# Fitting a helical minibinder to a VapC family toxin

A surface that mixes exposed hydrocarbon with charged groups poses a chemical problem. A binder must cover the nonpolar parts closely while leaving each nearby charge either a partner or access to water. The target here, a type II toxin-antitoxin system VapC family toxin from Actinomycetota, presents such a surface, with alanine, leucine, proline and tryptophan lying among glutamates.

The target sequence is: MIGGRVLDSTAVRAIASGESEYAAALLAVATELGITLAVPATALEEAWRWSTPAERPWLELLAQASPVVVIDLDSVAARETGLLASDTGHPQTEPATAQSVAVALQRDWPVVTRYPDAVLLLSSKVRTETIP

The starting minibinder, 93 residues long, is: DDDDDDDDDDEREYRKKLRKYGKVFKEIHKVIKKIVKVLKKKKKDDDVDDDELEEIFRMLKRIVVIAQQNGLTLEEALLVLKLFIQVLEKLLQ

The predicted pose of the binder on its target:
């Protein structure tokens, strides 16, 4: 049984675009095989922040999808996310990237992302799955 | 005996399915665009008559046919259709 996946904001936005066959396929496969898609709340917020009207139906579907678990940014998660960016020397990293890496380290899951280099700057230990 | 194909058979199944669903979404892209175009035009006109509804229904059936032609079971094809219908509902509200 494979583990879950963490979706950073670029992955959430790829799903929301409605134009990524890969991202649509990922949602379908995760639903069929019972693979958890962990979405940090900061990644979801960033996707909503930049969303166009065409993207919003996909974001609503993602938030309600059975494999999706939204990971809150409570006070403990906020400290861990902030310290990850600070301790690696990258305090300007967007919260969504930092929380995605923090969740991936905690769960030992890869991050699905369009920009793996941004993820790897915060941790060389995290695995990535690149969106074409 | 070291059967361990250690490679995780589940990882291979995940990747194989990801490719199959990806091909289906690529193949139905034009059908999806046609449905959206018809529905947006009719939302503007405040009505969708029976002929237009029947055309949309045929296009939805075509999605299932395409999915099955690309190796999906009926259950998998219905999942593809379910995801798309949920998106259509949000686009039209």
């Amino acid at each position: 049984m494979i583990g879950g996946r963490v979706l950073d904001s670029t992955a959430v936005r790829a799903i929301a675009s409605g134009e990524s066959e890969y991202a649509a396929a990922l949602l379908a496969v995760a639903t069929e095989l019972g693979i958890t898609l962990a979405v940090p709340a900061t990644a979801l917020e960033e996707a909503w922040r930049w969303s166009t009207p065409a993207e919003r139906p996909w974001l609503e579907l993602l938030a309600q999808a059975s494999p999706v678990v939204v990971i809150d940014l409570d006070s403990v998660a906020a400290r861990e996310t902030g310290l990850l960016a600070s301790d690696t020397g990258h305090p300007q990293t967007e919260p969504a990237t930092a929380q995605s890496v923090a969740v991936a380290l905690q769960r030992d899951w890869p991050v699905v992302t369009r920009y793996p280099d941004a993820v790897l700057l915060l941790s060389s230990k995290v695995r990535t799955e690149t969106i074409p | 005996d070291d059967d361990d194909d250690d490679d995780d058979d589940d990882e291979r199944e995940y990747r194989k399915k990801l490719r199959k669903y990806g091909k289906v979404f690529k193949e139905i892209h034009k059908v999806i665009k046609k449905i959206v175009k018809v529905l947006k035009k009719k939302k503007k006109d405040d009505d969708v008559d029976d002929d237009e509804l029947e055309e949309i229904f045929r296009m939805l059936k075509r999605i299932v046919v395409i999915a099955q032609q690309n190796g999906l079971t009926l259950e998998e094809a219905l999942l593809v259709l379910k995801l798309f219908i949920q998106v259509l509902e949000k686009l039209l509200q």

All structures here are predictions, and every change in binding is computed from them rather than measured.

Binder helix 1 lays Y14, L18, Y21 and F25 along the target helix that carries A25 and V29. Binder helix 3 reaches a second target helix, where Q86, V87, K90 and L91 meet the patch around target P57, W58 and L61. Every edit is to the binder, and each mutant is made from and compared with the current lead, initially the starting design.

## The charged borders of the site

The mutant E11I/K90E is predicted to diminish binding sharply. In the current lead, binder E11 forms a salt bridge with target R5, and binder K90 forms another with target E60. Isoleucine cannot pair with a charge, while glutamate at position 90 would set one acid against another. Either edit could be responsible, and the mutant has no reliable placement on the target to distinguish them.

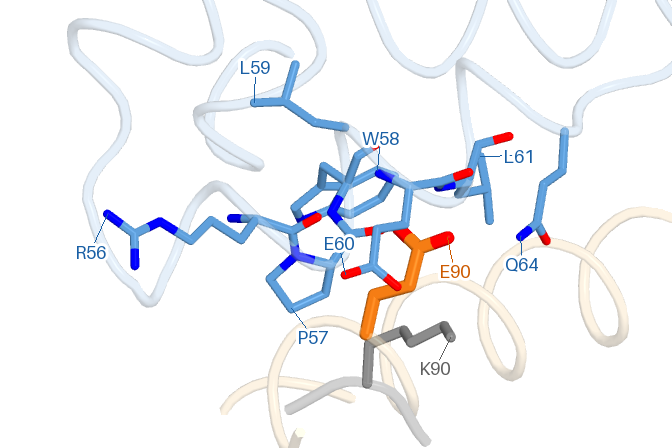
K90E is overlaid on the earlier pose near target P57, E60 and Q64, with the old side chain gray, the new one orange and target residues blue. These views use one predicted model apiece and draw its polar contacts as dashes; the discussion ignores those that don't recur across predictions.

With K17R/K90Y, predicted affinity decreases greatly. Binder K17 lies against target V29 and L33 and pairs with target E32. Arginine preserves that charge in a broader group, whereas tyrosine at position 90 gives up the salt bridge to target E60. Shape or charge may be at fault, but the modelled complex is too uncertain to tell.

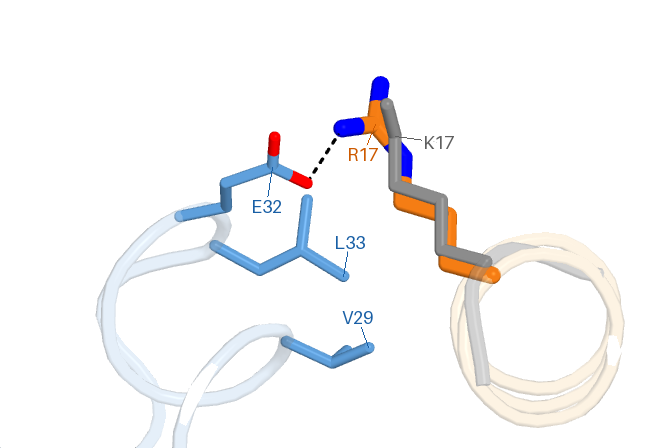
K17R is shown beside target V29, E32 and L33.

## The tyrosines of helix 1

Combining edits as E11N/Y21K brings a large decrease in predicted affinity. The ring of binder Y21 covers target A25, A28 and V29, and the residue hydrogen bonds to target E32. A slender lysine would probably cover these nonpolar side chains poorly, while asparagine at position 11 forfeits the salt bridge to target R5. No dependable bound structure emerges.

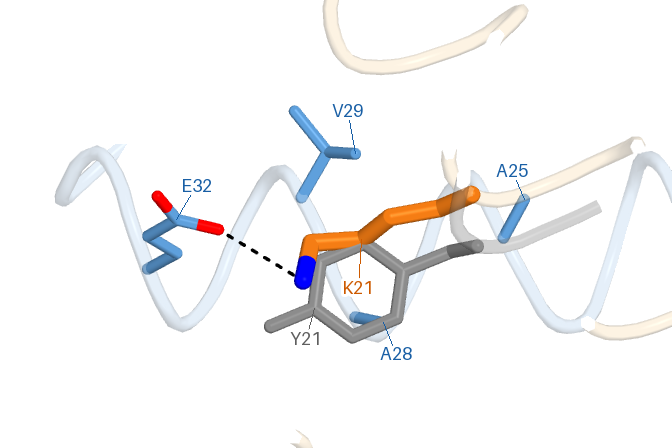
Y21K appears with target A25, A28, V29 and E32.

The single edit Y14R is predicted to diminish binding severely. Binder Y14 nestles among target I2, R5, L26, V29 and I35 and hydrogen bonds to target E129. Arginine removes the ring and introduces a positive charge near target R5. The mutant cannot be placed with confidence, suggesting that the interface, as it stands in this design, cannot absorb the exchange.

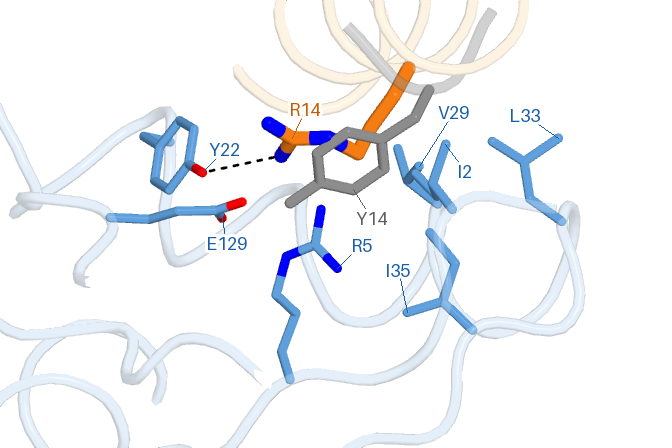
Y14R is drawn among target I2, R5, V29, I35 and E129.

## Helix 3 and the length of helix 1

For L79M/K90R, predicted affinity decreases. Binder position 79 trades contact with target T31 for contact with target A28. Arginine at position 90 still touches target P57 but lacks the lysine's salt bridge to target E60. Conserving a charge evidently need not conserve its pairing, although the cost cannot be assigned to either edit alone.

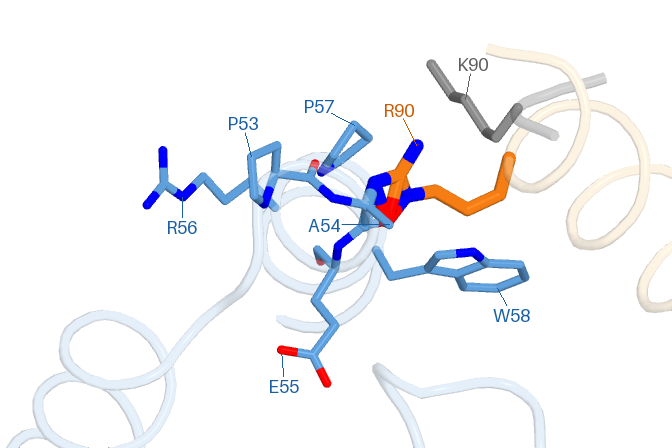
K90R is shown near target P57 and W58, with the old binder overlaid on the new pose.

The pair D8W/K26N is predicted to diminish binding greatly. Binder D8 has no persistent target partner, and binder K26 only grazes target E21, yet the mutant has no convincing bound arrangement. These contacts do not explain the result. An effect on helix 1 itself is possible, since asparagine favors helices less than lysine does.

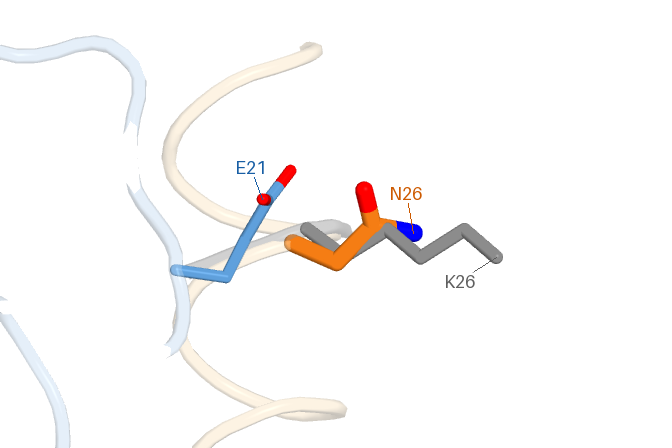
K26N is shown next to target E21.

When the binder carries L18R/L91E, predicted affinity decreases steeply. Binder L18 sits against target Y22, A25, L26 and V29, while binder L91 rests on target P57. Both edits put charge where hydrocarbon meets hydrocarbon. The cost of stripping water from those charges is a likely explanation, though no trustworthy structure is available to check it.

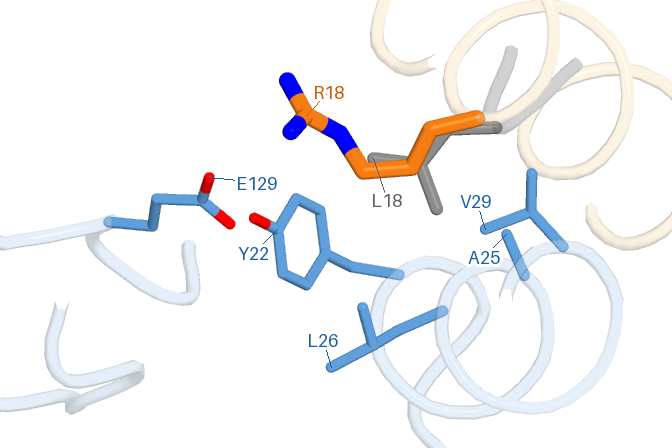
L18R appears among target Y22, A25, L26 and V29.

On its own, L91I is predicted to boost binding. Isoleucine keeps the contact with target P57, offering the same nonpolar bulk but branching closer to the backbone. Elsewhere, binder K26 now settles against target E21, and binder H29 gains a hydrogen bond to target E19. The altered shape may let the whole binder seat a little differently. This mutant becomes the current lead, and L91I is carried forward.

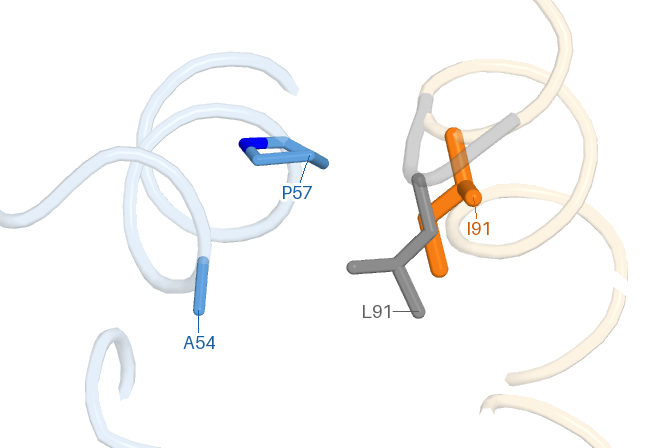
L91I is drawn beside target A54 and P57.

## The amino terminus and the face of helix 3

With D1N, predicted affinity is essentially unchanged. The binder's first residue lies in a loop and makes no lasting target contact as either aspartate or asparagine, so its charge appears to matter little. The edit is not kept.

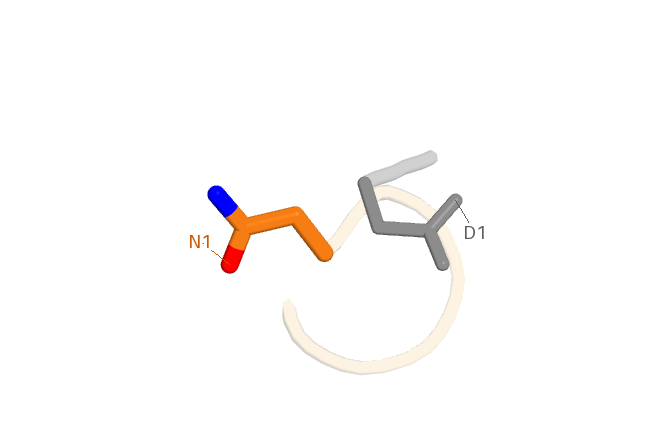
D1N is shown with no target residue near enough to draw.

The mutant E76N/V87K is predicted to diminish binding. Asparagine at position 76 removes an acid near target E32 and hydrogen bonds to the backbone of target A28. Lysine at position 87 abandons the valine's contacts with target W58 and L61 for a salt bridge to target E19.

The binder also shifts: its H29 switches from target E19 to E21, and its L79 leaves target T31 and E32. The new polar interactions plausibly fail to repay the lost packing, though the two edits cannot be separated.

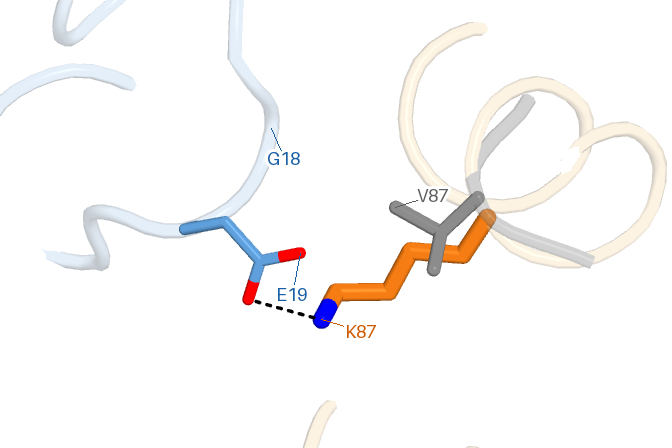
V87K is shown near target G18 and E19, with the old binder overlaid on the new pose.

## Opposite edges of the site

Together, Y14R/K90I are predicted to boost binding strongly. Binder R14 keeps contact with target I2 and I35 and replaces the tyrosine's hydrogen bond to target E129 with a salt bridge, although it loses target L26 and V29 and sits near the positive target R5. In the current lead, binder K90 lies against target P57 and E60 and hydrogen bonds to target Q64, with no salt bridge. Isoleucine gives up that hydrogen bond but extends the packing to target L61.

Y14R alone greatly decreases predicted affinity in the starting design, so context matters. Perhaps isoleucines at positions 90 and 91 secure helix 3 well enough for helix 1 to trade a ring for an ion pair. K90I is not tested alone, however, and neither edit can claim the gain. Both join L91I in the current lead.

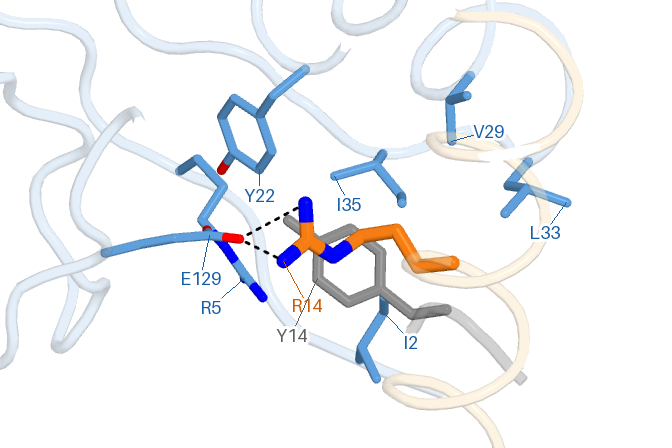
Y14R appears with target I2, R5, I35 and E129.

## Around the target's tryptophan

For I28R/I91E, the decrease in predicted affinity is large. Binder I28 touches target W58, and binder I91 touches the neighboring target P57. Both nonpolar partners become charged, and the binder's placement becomes uncertain. Glutamate at position 91 probably suits the proline ring poorly, but in both mutants that contain it, a new arginine could also be responsible.

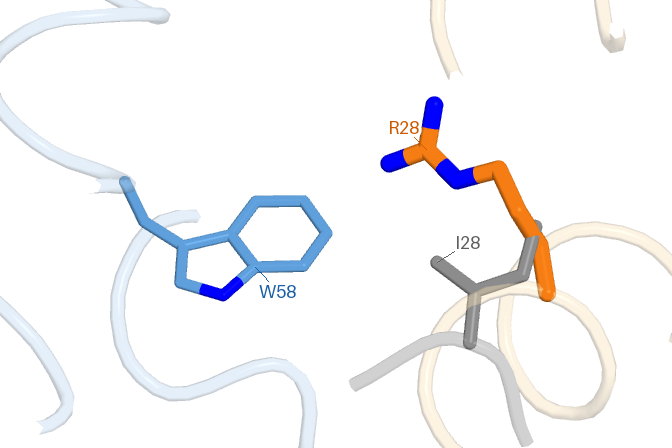
I28R is drawn beside target W58.

The edits D1N/I32S leave predicted affinity about level. Binder position 1 again has no steady partner. Serine at position 32 keeps the isoleucine's contact with target W58 and adds a hydrogen bond to it, while binder V87 gains contact with target P57. These additions may offset the smaller nonpolar surface. Neither edit is retained.

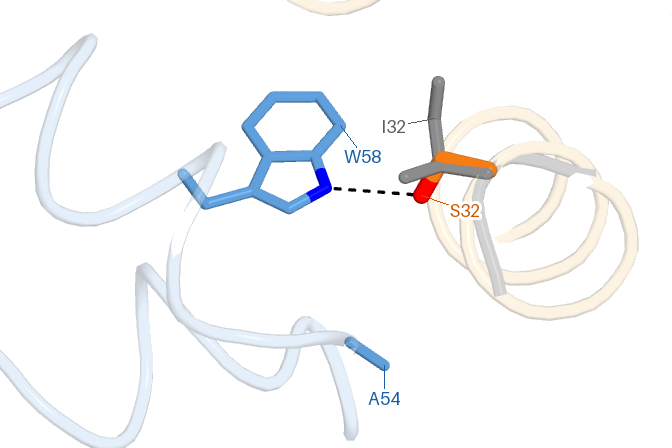
I32S is shown with target A54 and W58.

## The flanks of helices 1 and 3

With K40Q/L79I, predicted affinity hardly moves. Glutamine at position 40 rests on target P53, which the lysine only brushes, and isoleucine at position 79 meets target A28 and E32 as leucine does. Binder L83 and V87 gain contacts with target L27 and L61, respectively, but binder K23 loses target E21, and binder E75 approaches the like-charged target E32. The changes appear to balance, and the current lead stands.

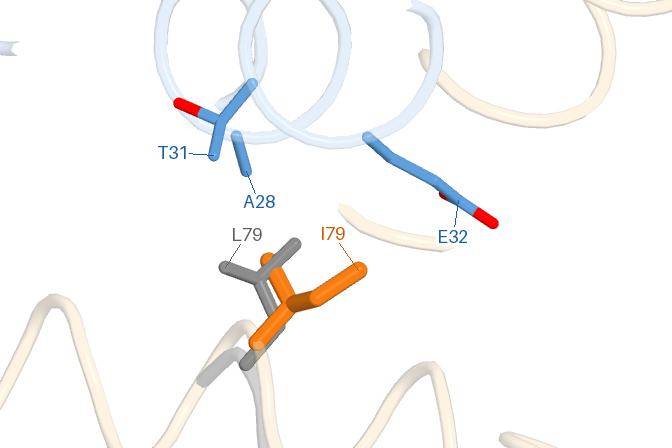
L79I appears beside target A28, T31 and E32.

The mutant K40Q/E75T is predicted to diminish binding drastically. Binder E75 has no consistent target contact in the current lead and K40 has very little, so the contacts cannot explain why no reliable complex emerges. Because K40Q is tolerated alongside L79I, suspicion falls on E75T or on the combination. Threonine's low helix propensity is one possible cause.

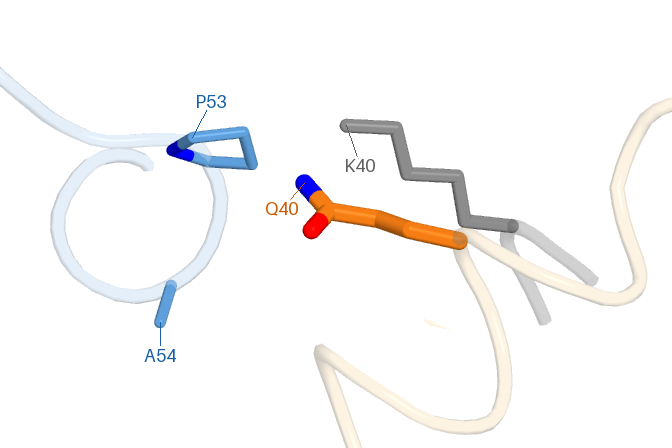
K40Q is overlaid on the earlier pose near target P53 and A54.

Taken alone, L79I leaves predicted affinity much the same. Isoleucine retains target A28 and E32 and adds target T31. Binder K23 gains a salt bridge to target E21, while binder F25 and L83 reach target W58 and L27, respectively. Added contacts thus need not increase predicted affinity, and the edit is set aside.

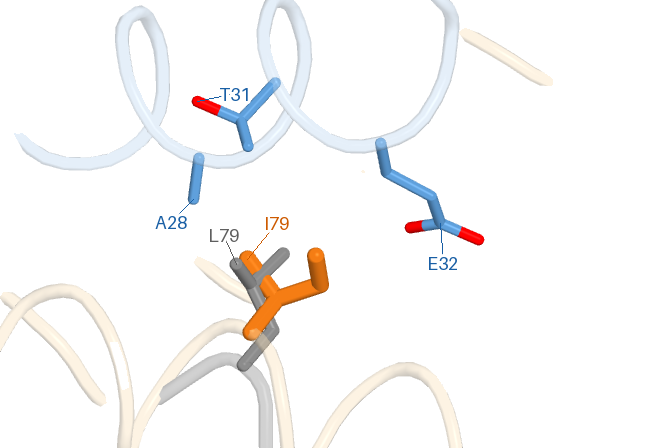
L79I is drawn with target A28, T31 and E32.

The charge reversal K16E is predicted to have little effect on binding. Neither side chain engages the target steadily, although binder D7 gains a hydrogen bond to the backbone of target M1. Position 16 probably faces solvent, which accommodates either charge. The current lead is unchanged.

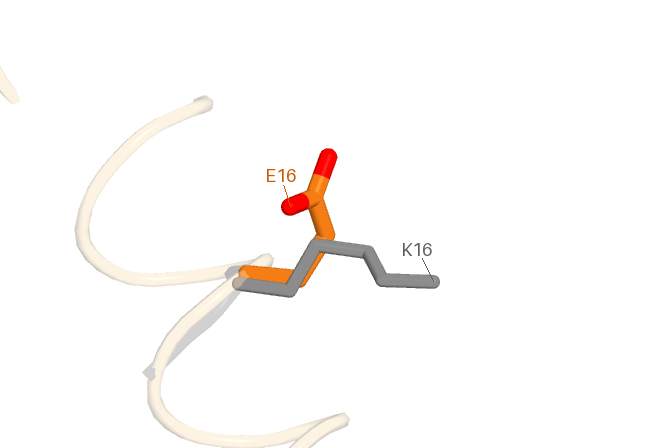
K16E is shown with no target residue within drawing range.

## The assembled interface

The best design overall carries Y14R/K90I/L91I. Its interface is modelled with confidence, and its predicted affinity is far higher than that of the starting design.

Its sequence is: DDDDDDDDDDERERRKKLRKYGKVFKEIHKVIKKIVKVLKKKKKDDDVDDDELEEIFRMLKRIVVIAQQNGLTLEEALLVLKLFIQVLEIILQ

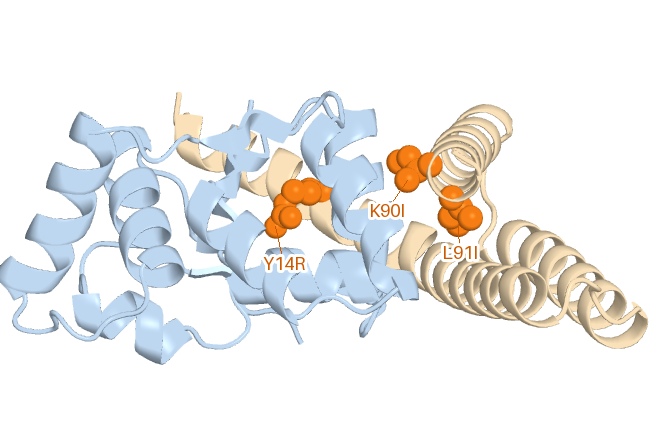
The whole final complex shows the target in pale blue, the binder in pale orange and the side chains changed by Y14R/K90I/L91I as orange spheres.

The predictions favor nonpolar cover over both target helices. Binder L18, Y21 and F25 supply aliphatic and aromatic surface for the region around target A25 and V29. Binder I28, V87, I90 and I91 supply branched hydrocarbon for target P57, W58 and L61, with isoleucine preferred to leucine at position 91. There is some latitude at position 79, which accepts leucine or isoleucine, and at position 32, which accepts isoleucine or serine.

Around this core, the predictions favor matched charges: binder E11 with target R5, binder K17 with target E32, and binder R14 with target E129, the last supported only in the company of I90 and I91. They disfavor mutants that put charge at binder positions 18, 21, 28, 87 or 91, although that evidence comes from paired edits. They also argue against treating peripheral residues as freely replaceable, since binder positions 1 and 16 tolerate their edits while D8W/K26N and K40Q/E75T carry large predicted costs.